The target was a response regulator receiver protein from Pirellulaceae.

Target sequence: MKSTVLFLSGDLIFASRVRAACESADKTFSLAGRLPEELNEDVGWVIVDLSTRNGVVAELMPTVSRVCPEARVVAYGPHVQVARLKGAREAGVPTVLTRGQFDAGLSSMFAD

Starting nanobody, numbered sequentially along the chain: QVQLQESGGGLVQPGGSLRLSCAASGSTISNYHVGWYRQVPGKERELVATILADGGTIFADSARGRFTISRGNAKNTVYLQMNNLKPEDTAVYYCWSIPPYSYDDKTWGQGTQVTVSS

In silico complex, binder last:
């Protein structure tokens, strides 16, 4: 059974690159605006694009704890948006990357 | 094969409104993710707004509170309503669509010019 990467973003252009990385690692890719309160699939990763979805960050980790507590949670955003990066860390997101760091690690990110 | 045609651009004074349309042919896009992007000459394309397959909407900070995005599924069309337009909104606006389960079939439109000038 394939694990799912849930990508929370409105950036459809970059979404294509994240999907390609998921497919290369044999993961299911799902694009959404938020983490739903009820899941019917195995979500192994939750990825937040802070440039388009910073507003979901405040409720993100409480929701993950209820719905998919084993999921790896990553937020990323533009290097210059220091307040968004800091806010994600303060909200408890375990991994917070610049866009460049996320991009550089993308090809191997979802490997088991 | 999906083709997208933008319309509704034009010249408008600051504070004015325009409604852009992204009409699809070749396939139904009612369950696609559809985004509006804009490009100012010499700059990279910038996200303006997205409507996801599940109906969720996302806006760039520059658009939040002024723009809305919606579907007219009977017309196989996605709309961008732009209110309180500013000179900074001047750009070519493109529609982009992606099927929710196959991202290899994404499609751009040809673009429609929006000019906000006094």
């Amino acid at each position: 059974m394939k694990s799912t990467v849930l990508f929370l973003s409105g950036d459809l252009i970059f979404a294509s690159r994240v999907r390609a990385a998921c497919e290369s690692a044999d993961k299911t890719f799902s694009l959404a605006g938020r983490l739903p309160e009820e899941l019917n699939e195995d979500v192994g990763w939750v990825i937040v694009d802070l440039s388009t979805r910073n507003g979901v960050v405040a409720e993100l980790m409480p929701t993950v704890s209820r719905v998919c507590p084993e999921a790896r949670v990553v937020a990323y955003g533009p290097h210059v948006q220091v307040a968004r990066l800091k806010g994600a860390r303060e909200a408890g997101v375990p991994t917070v990357l610049t866009r460049g760091q996320f991009d550089a690690g993308l090809s191997s990110m979802f490997a088991d | 094969q999906v083709q997208l045609q933008e319309s509704g651009g034009g010249l408008v004074q600051p504070g004015g409104s325009l409604r852009l349309s992204c009409a699809a042919s070749g396939s139904t896009i009612s369950n696609y993710h559809v985004g509006w992007y804009r490009q100012v000459p010499g700059k990279e394309r910038e996200l303006v707004a997205t409507i996801l397959a599940d109906g969720g909407t996302i806006f760039a900070d520059s658009a939040r509170g002024r723009f809305t995005i919606s579907r007219g599924n009977a017309k196989n069309t996605v709309y961008l309503q732009m209110n309180n337009l500013k000179p900074e909104d001047t750009a070519v606006y493109y529609c982009w669509s992606i099927p929710p389960y196959s991202y290899d079939d994404k499609t751009w439109g040809q673009g429609t010019q929006v000019t906000v000038s006094s």

The structures and binding outcomes described here were all computed, so each is a prediction rather than a measurement.

The first mutant was L52Y, in CDR2, where the leucine had packed against target L31 and A32. Its predicted grip on the target was far looser than before. No reliable binding pose emerged, leaving no contacts to explain the loss, and the starting design remained the parent sequence.

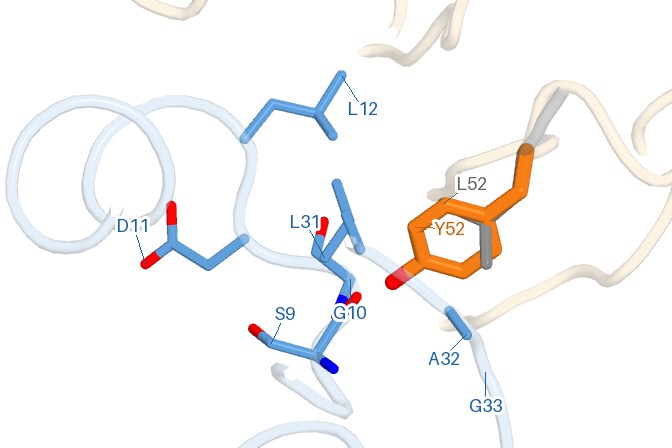
L52Y laid onto the parent's pose near target G10, L31 and A32, with the old side chain gray, the new one orange and target residues blue. Only one of the repeated predictions is pictured each time, with dashes for its possible hydrogen bonds; some don't hold up in repeat predictions, and the text doesn't count them.

I58A shortened a CDR2 isoleucine that had rested on target G10, T52 and R53. The model scored it as an upgrade to binding, and it became the parent sequence. The alanine touched only target T52, but new hydrogen bonds formed from binder D54 to the target G33 backbone, from the binder T57 backbone to target R53, and from binder D61 to target Q81. Less bulk probably let the loop settle into these bonds, outweighing the packing that binder L52 lost on target A32 and binder W96 lost on target I13.

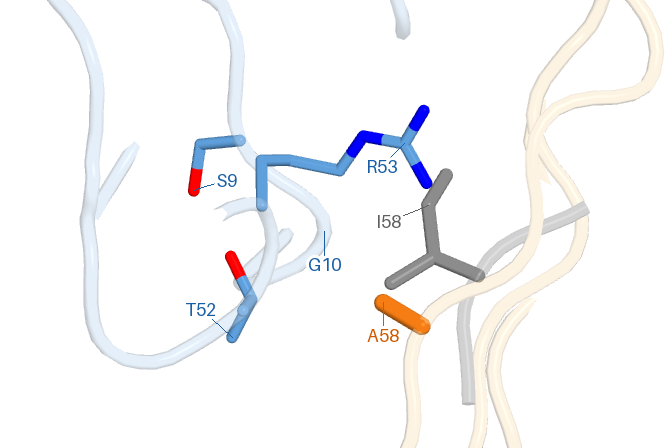
I58A beside target G10, T52 and R53.

G35A+I98T changed a CDR1 glycine that had grazed target L12 and a CDR3 isoleucine that had packed on it. This mutant was predicted to be a weaker binder than the parent sequence. The alanine now packed on target L12, while the threonine made no steady contact. Losing the isoleucine's hydrophobic cover may have been the cost, though the two substitutions were not separated.

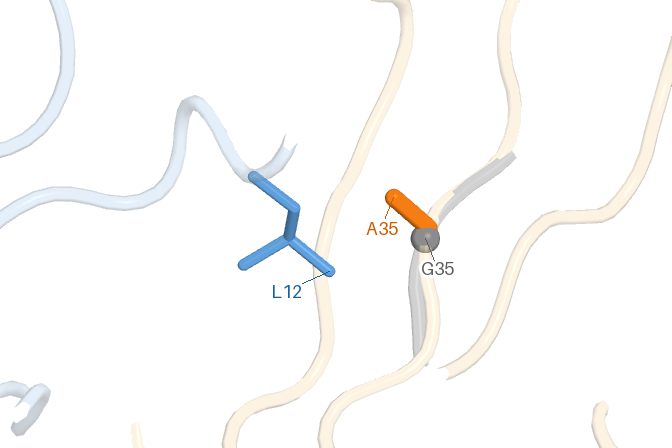
G35A beside target L12.

D54L removed the CDR2 aspartate that had hydrogen-bonded to the target G33 backbone. In its presence, predicted binding was greatly diminished. The model found no convincing pose. A leucine side chain cannot make that hydrogen bond, which may have been part of the problem.

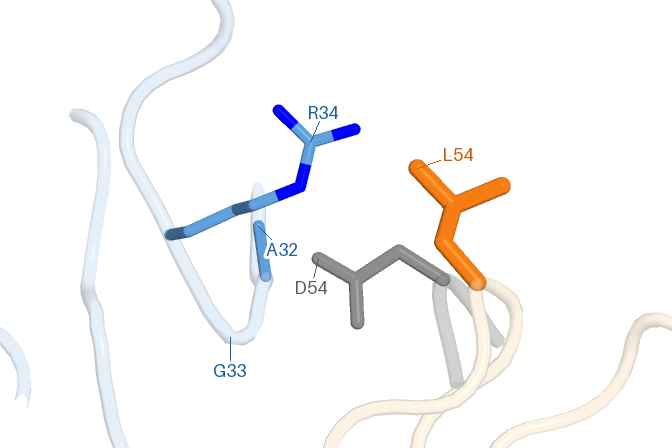
D54L laid onto the parent's pose, near target A32, G33 and R34.

T50S+G56R altered two CDR2 positions. The threonine had hydrogen-bonded to the target G10 backbone and packed on target G10 and L12, and the glycine had just brushed target R53. Computed affinity was far lower than that of the parent sequence, and the pose was uncertain. Serine lacks threonine's methyl group, and the arginine would have brought positive charge toward target R34 and R53, so either could have hurt.

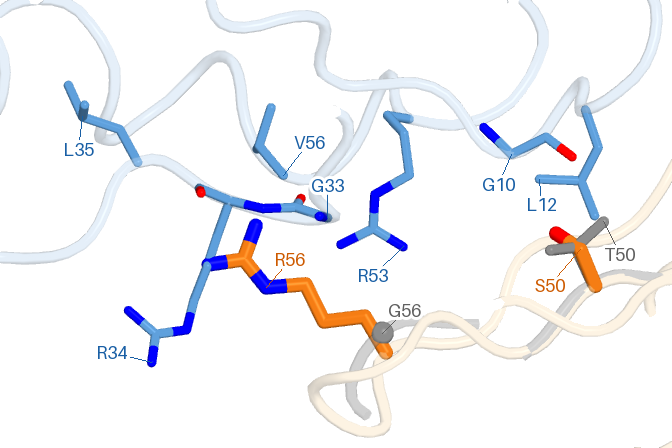
T50S+G56R laid onto the parent's pose, near target G10, L12, R34 and R53.

D54E+F59I lengthened the aspartate bonded to target G33 and replaced a CDR2 phenylalanine that had only skimmed target S51. The modelled grip was much looser than before. The glutamate kept the hydrogen bond, but the isoleucine had no stable contact and binder L52 came off target L31. Keeping that bond was evidently not enough, although the contacts did not show which substitution was responsible.

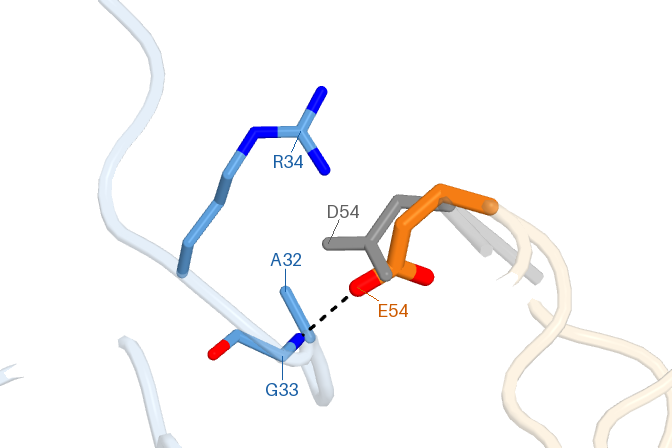
D54E beside target A32, G33 and R34.

Y103E replaced the CDR3 tyrosine that had lain against target R19, F29 and L31. It amounted to a severe downgrade in predicted binding, with no trustworthy pose. Although an arginine was nearby, the patch was largely hydrophobic and probably suited a charged carboxylate poorly.

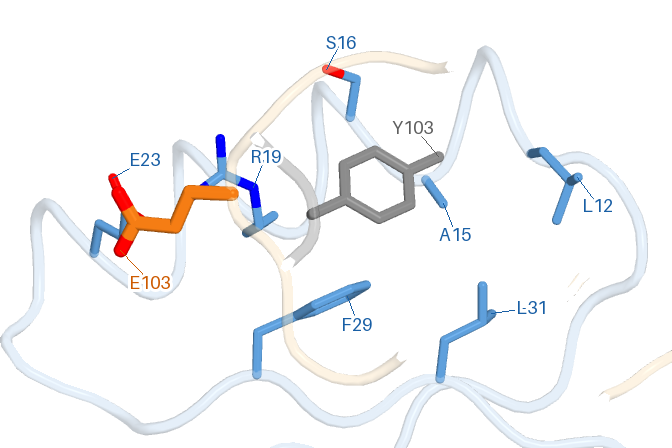
Y103E laid onto the parent's pose, near target R19, F29 and L31.

L52H exchanged the CDR2 leucine, which now packed only on target L31. Relative to the parent sequence, this mutant was predicted to be by far the weaker binder. It could not be placed with confidence, and I could only infer that leucine suited this hydrophobic contact better than a polar ring did.

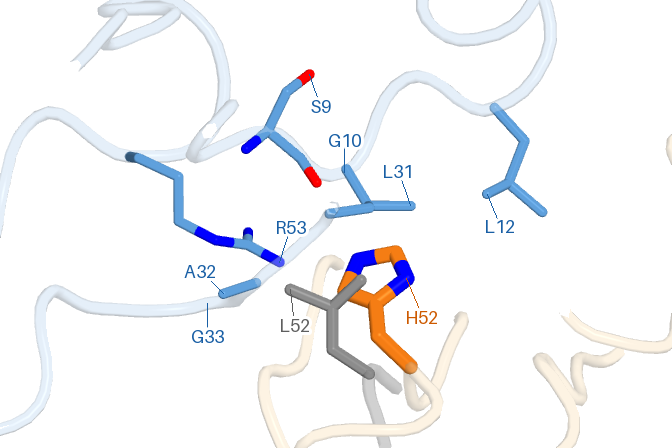
L52H near target S9, L31, A32 and G33.

G56E+W96L changed the CDR2 glycine at the edge of target R53 and a CDR3 tryptophan that had packed on target L12. With this pair, predicted binding was greatly enhanced, and the mutant became the parent sequence. The glutamate packed on target G33 and R34 and formed salt bridges with target R34 and R53, while the leucine kept the packing on target L12. Binder K106 gained a hydrogen bond to target S16, and binder Y37 lost one to the target I13 backbone. An acid between two arginines was an appealing explanation, but neither substitution was tested alone.

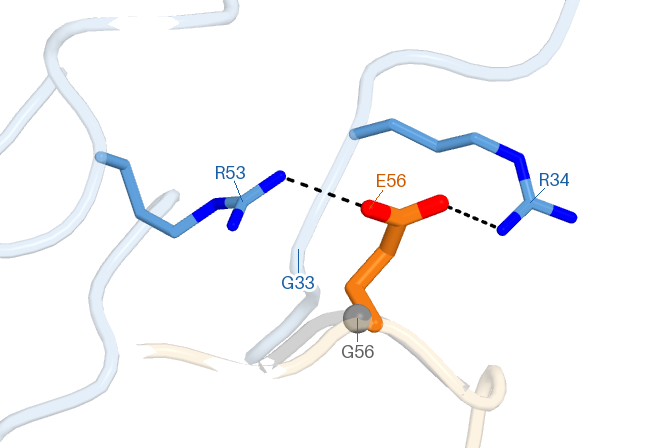
G56E beside target G33, R34 and R53.

G35Y put a large ring on the CDR1 glycine that had been in faint contact with target L12. Its affinity, as modelled, was much lower than the parent's, and no dependable pose was found. There was probably too little room for a tyrosine so close to target L12.

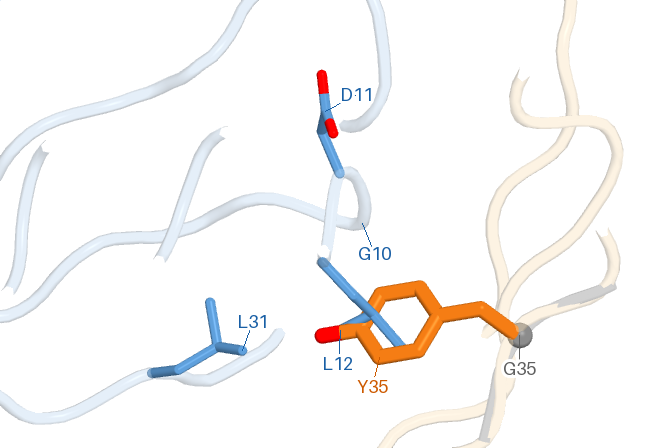
G35Y laid onto the parent's pose, near target G10, D11, L12 and L31.

L52D+Y103L replaced two residues that had both packed on target L31, the tyrosine also covering target R19 and F29. The predicted hold on the target was far looser, and the model settled on no pose. A charge against target L31 seemed unfavorable, but the pair left the effect of leucine at binder position 103 unknown.

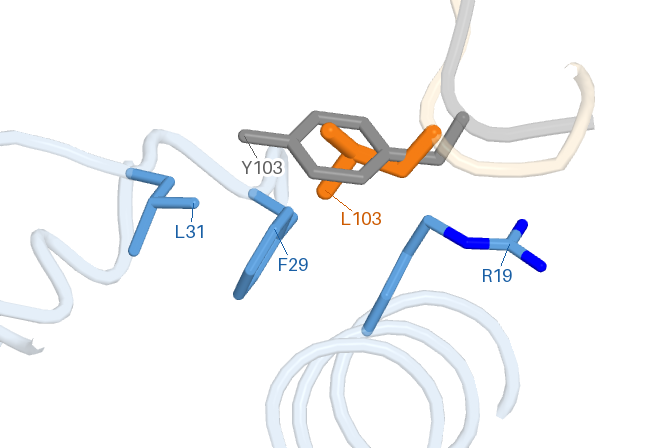
Y103L laid onto the parent's pose, near target R19, F29 and L31.

L96D+Y103R introduced charges at two CDR3 positions, one that had packed on target L12 and one on target R19, F29 and L31. The result was a major downgrade in computed binding. The aspartate scarcely reached target L12, and the arginine had no persistent contact. Both hydrophobic patches probably lost useful cover, and target R19 may also have repelled the arginine.

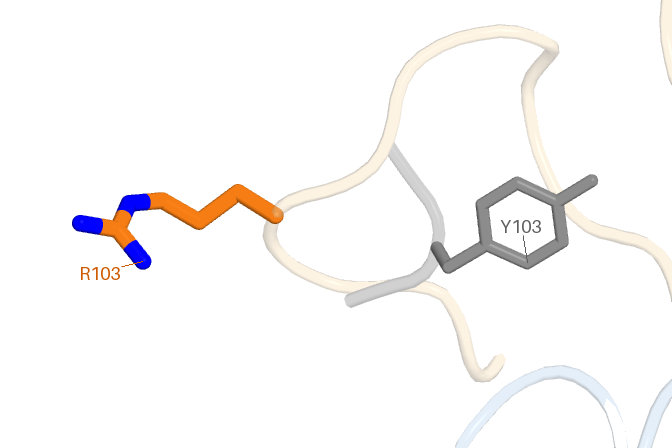
Y103R with the parent laid onto the new pose, where no target residue is close enough to be drawn.

L52Y+E56D changed the leucine on target L31 and shortened the glutamate that had bridged target R34 and R53. It was predicted to bind more weakly than the parent sequence. This time the tyrosine was accommodated, hydrogen-bonding to the target S9 and G10 backbones and packing on target S9, L31, A32 and G33, and binder L47 reached target G10. The aspartate kept both salt bridges but not the glutamate's packing. Binder D54 lost its bonds to the target G33 and R34 backbones, and binder A58 left target T52, suggesting that the new contacts came at the expense of the loop's overall fit.

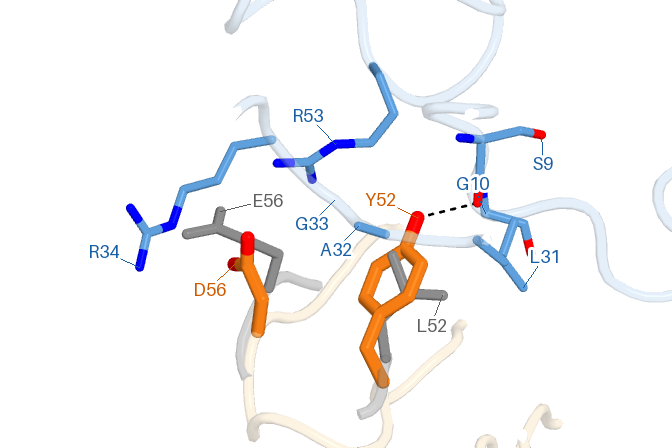
L52Y+E56D beside target S9, G10, L31, R34 and R53.

D104E extended the CDR3 aspartate that had formed a salt bridge with target R19. Binding appeared essentially unaffected in the model, and the substitution was not kept. The bridge survived, so either acid seemed to serve, though the longer one came close to the like charge of target E23.

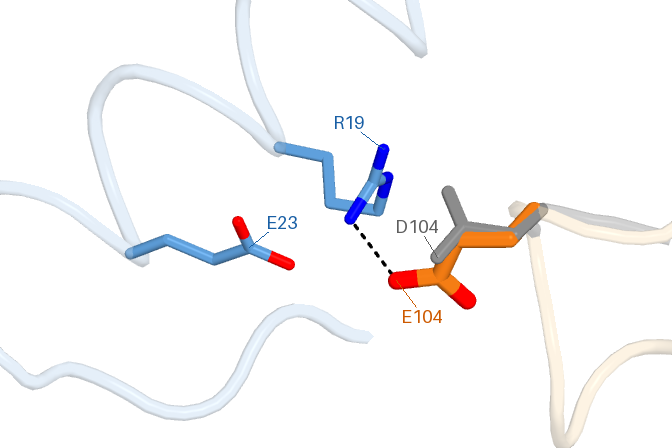
D104E beside target R19 and E23.

Y103M put a flexible side chain in place of the tyrosine on target R19, F29 and L31. Its predicted affinity was about the same as that of the parent sequence, which stayed in place. Methionine packed on all three residues, implying that the site needed neither an aromatic ring nor a hydroxyl.

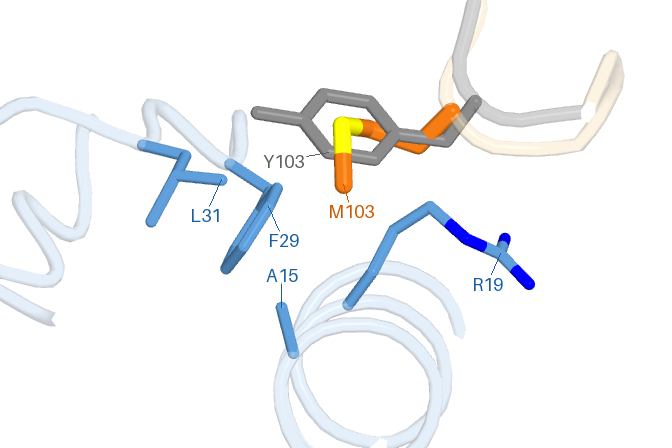
Y103M beside target R19, F29 and L31.

V34A+L52H changed a CDR1 valine that had lightly touched target L12, together with the leucine on target L31. The computed grip was looser than before. The alanine remained marginal, while the histidine hydrogen-bonded to the target S9 backbone and packed on target L31, A32 and G33. Binder H33 also gained a bond to the target L31 backbone, and binder I98 packed on target L12. These added contacts did not explain the decline, but every mutant lacking binder L52 had fared worse than its parent.

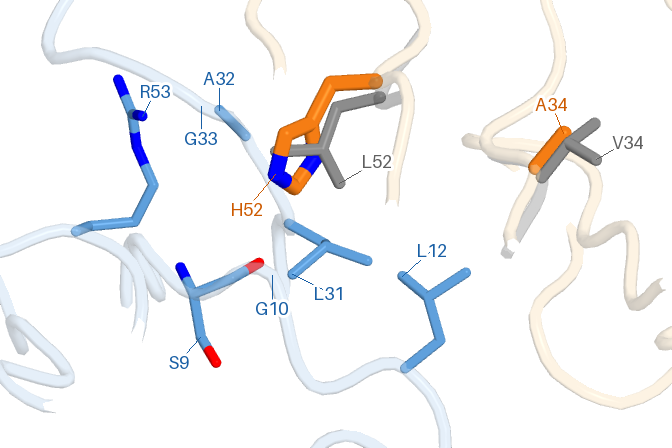
V34A+L52H near target S9, L12, L31 and G33.

K106R replaced the CDR3 lysine that had hydrogen-bonded to target S16. It was a roughly neutral substitution for predicted binding and was not carried forward. The arginine bonded to the target L12 backbone instead, apparently trading one polar contact for another of similar worth.

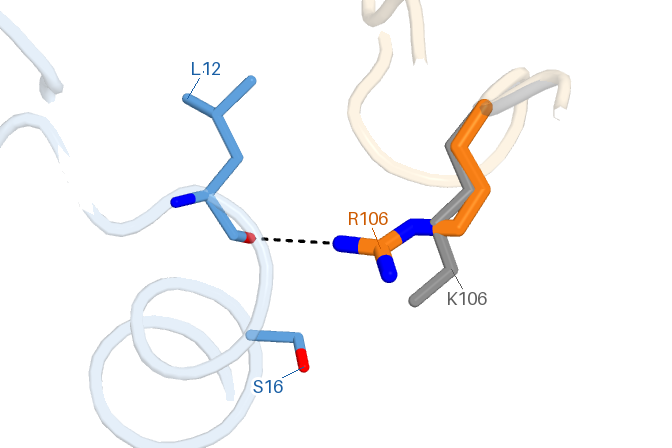
K106R beside target L12 and S16.

Y103H placed a smaller ring where tyrosine had covered target R19, F29 and L31. The mutant was predicted to be neither stronger nor weaker than the parent sequence, which was retained. Histidine packed on target R19 and F29 but not L31, suggesting that partial cover by a presumably uncharged ring was sufficient.

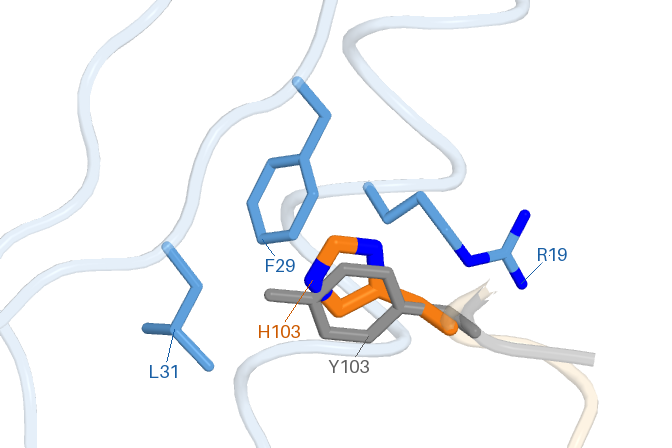
Y103H beside target R19, F29 and L31.

The best design carried G56E+I58A+W96L. It had a confidently modelled interface and was predicted to bind far better than the starting nanobody.

Final sequence: QVQLQESGGGLVQPGGSLRLSCAASGSTISNYHVGWYRQVPGKERELVATILADGETAFADSARGRFTISRGNAKNTVYLQMNNLKPEDTAVYYCLSIPPYSYDDKTWGQGTQVTVSS

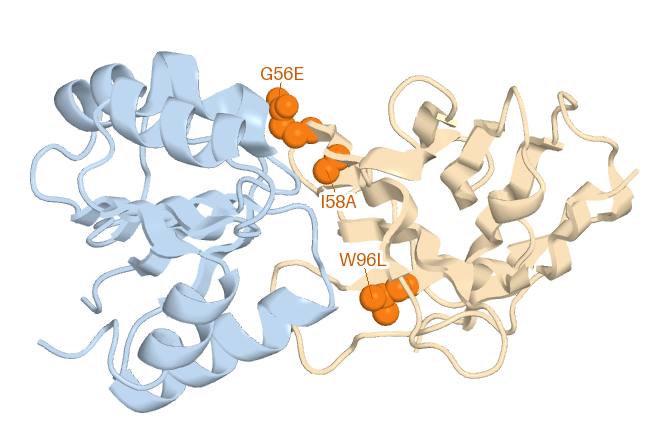
The whole final complex, with the target pale blue, the binder pale orange and the side chains that differ from the start as orange spheres.

Taken together, the predictions favored hydrophobic cover over target L12, I13, F29 and L31, supplied by binder H33, Y37, T50, L52, L96, Y103 and W108. Leucine was the preferred residue at binder position 52, while position 103 accepted tyrosine, methionine or histidine. Around that core, they favored acids facing the target's arginines: binder E56 against R34 and R53, aspartate or glutamate at binder 104 against R19, and binder D61, which was never varied, against R84. They also favored a small residue at binder 58, aspartate at 54 bonded to the target backbone, and either lysine or arginine at 106.

The predictions argued against bulk at binder position 35 and a charged side chain at 103. On the weaker evidence of paired substitutions, they also disfavored an acid at binder 52 or 96, a basic residue at 56, and trimming binder T50 or I98.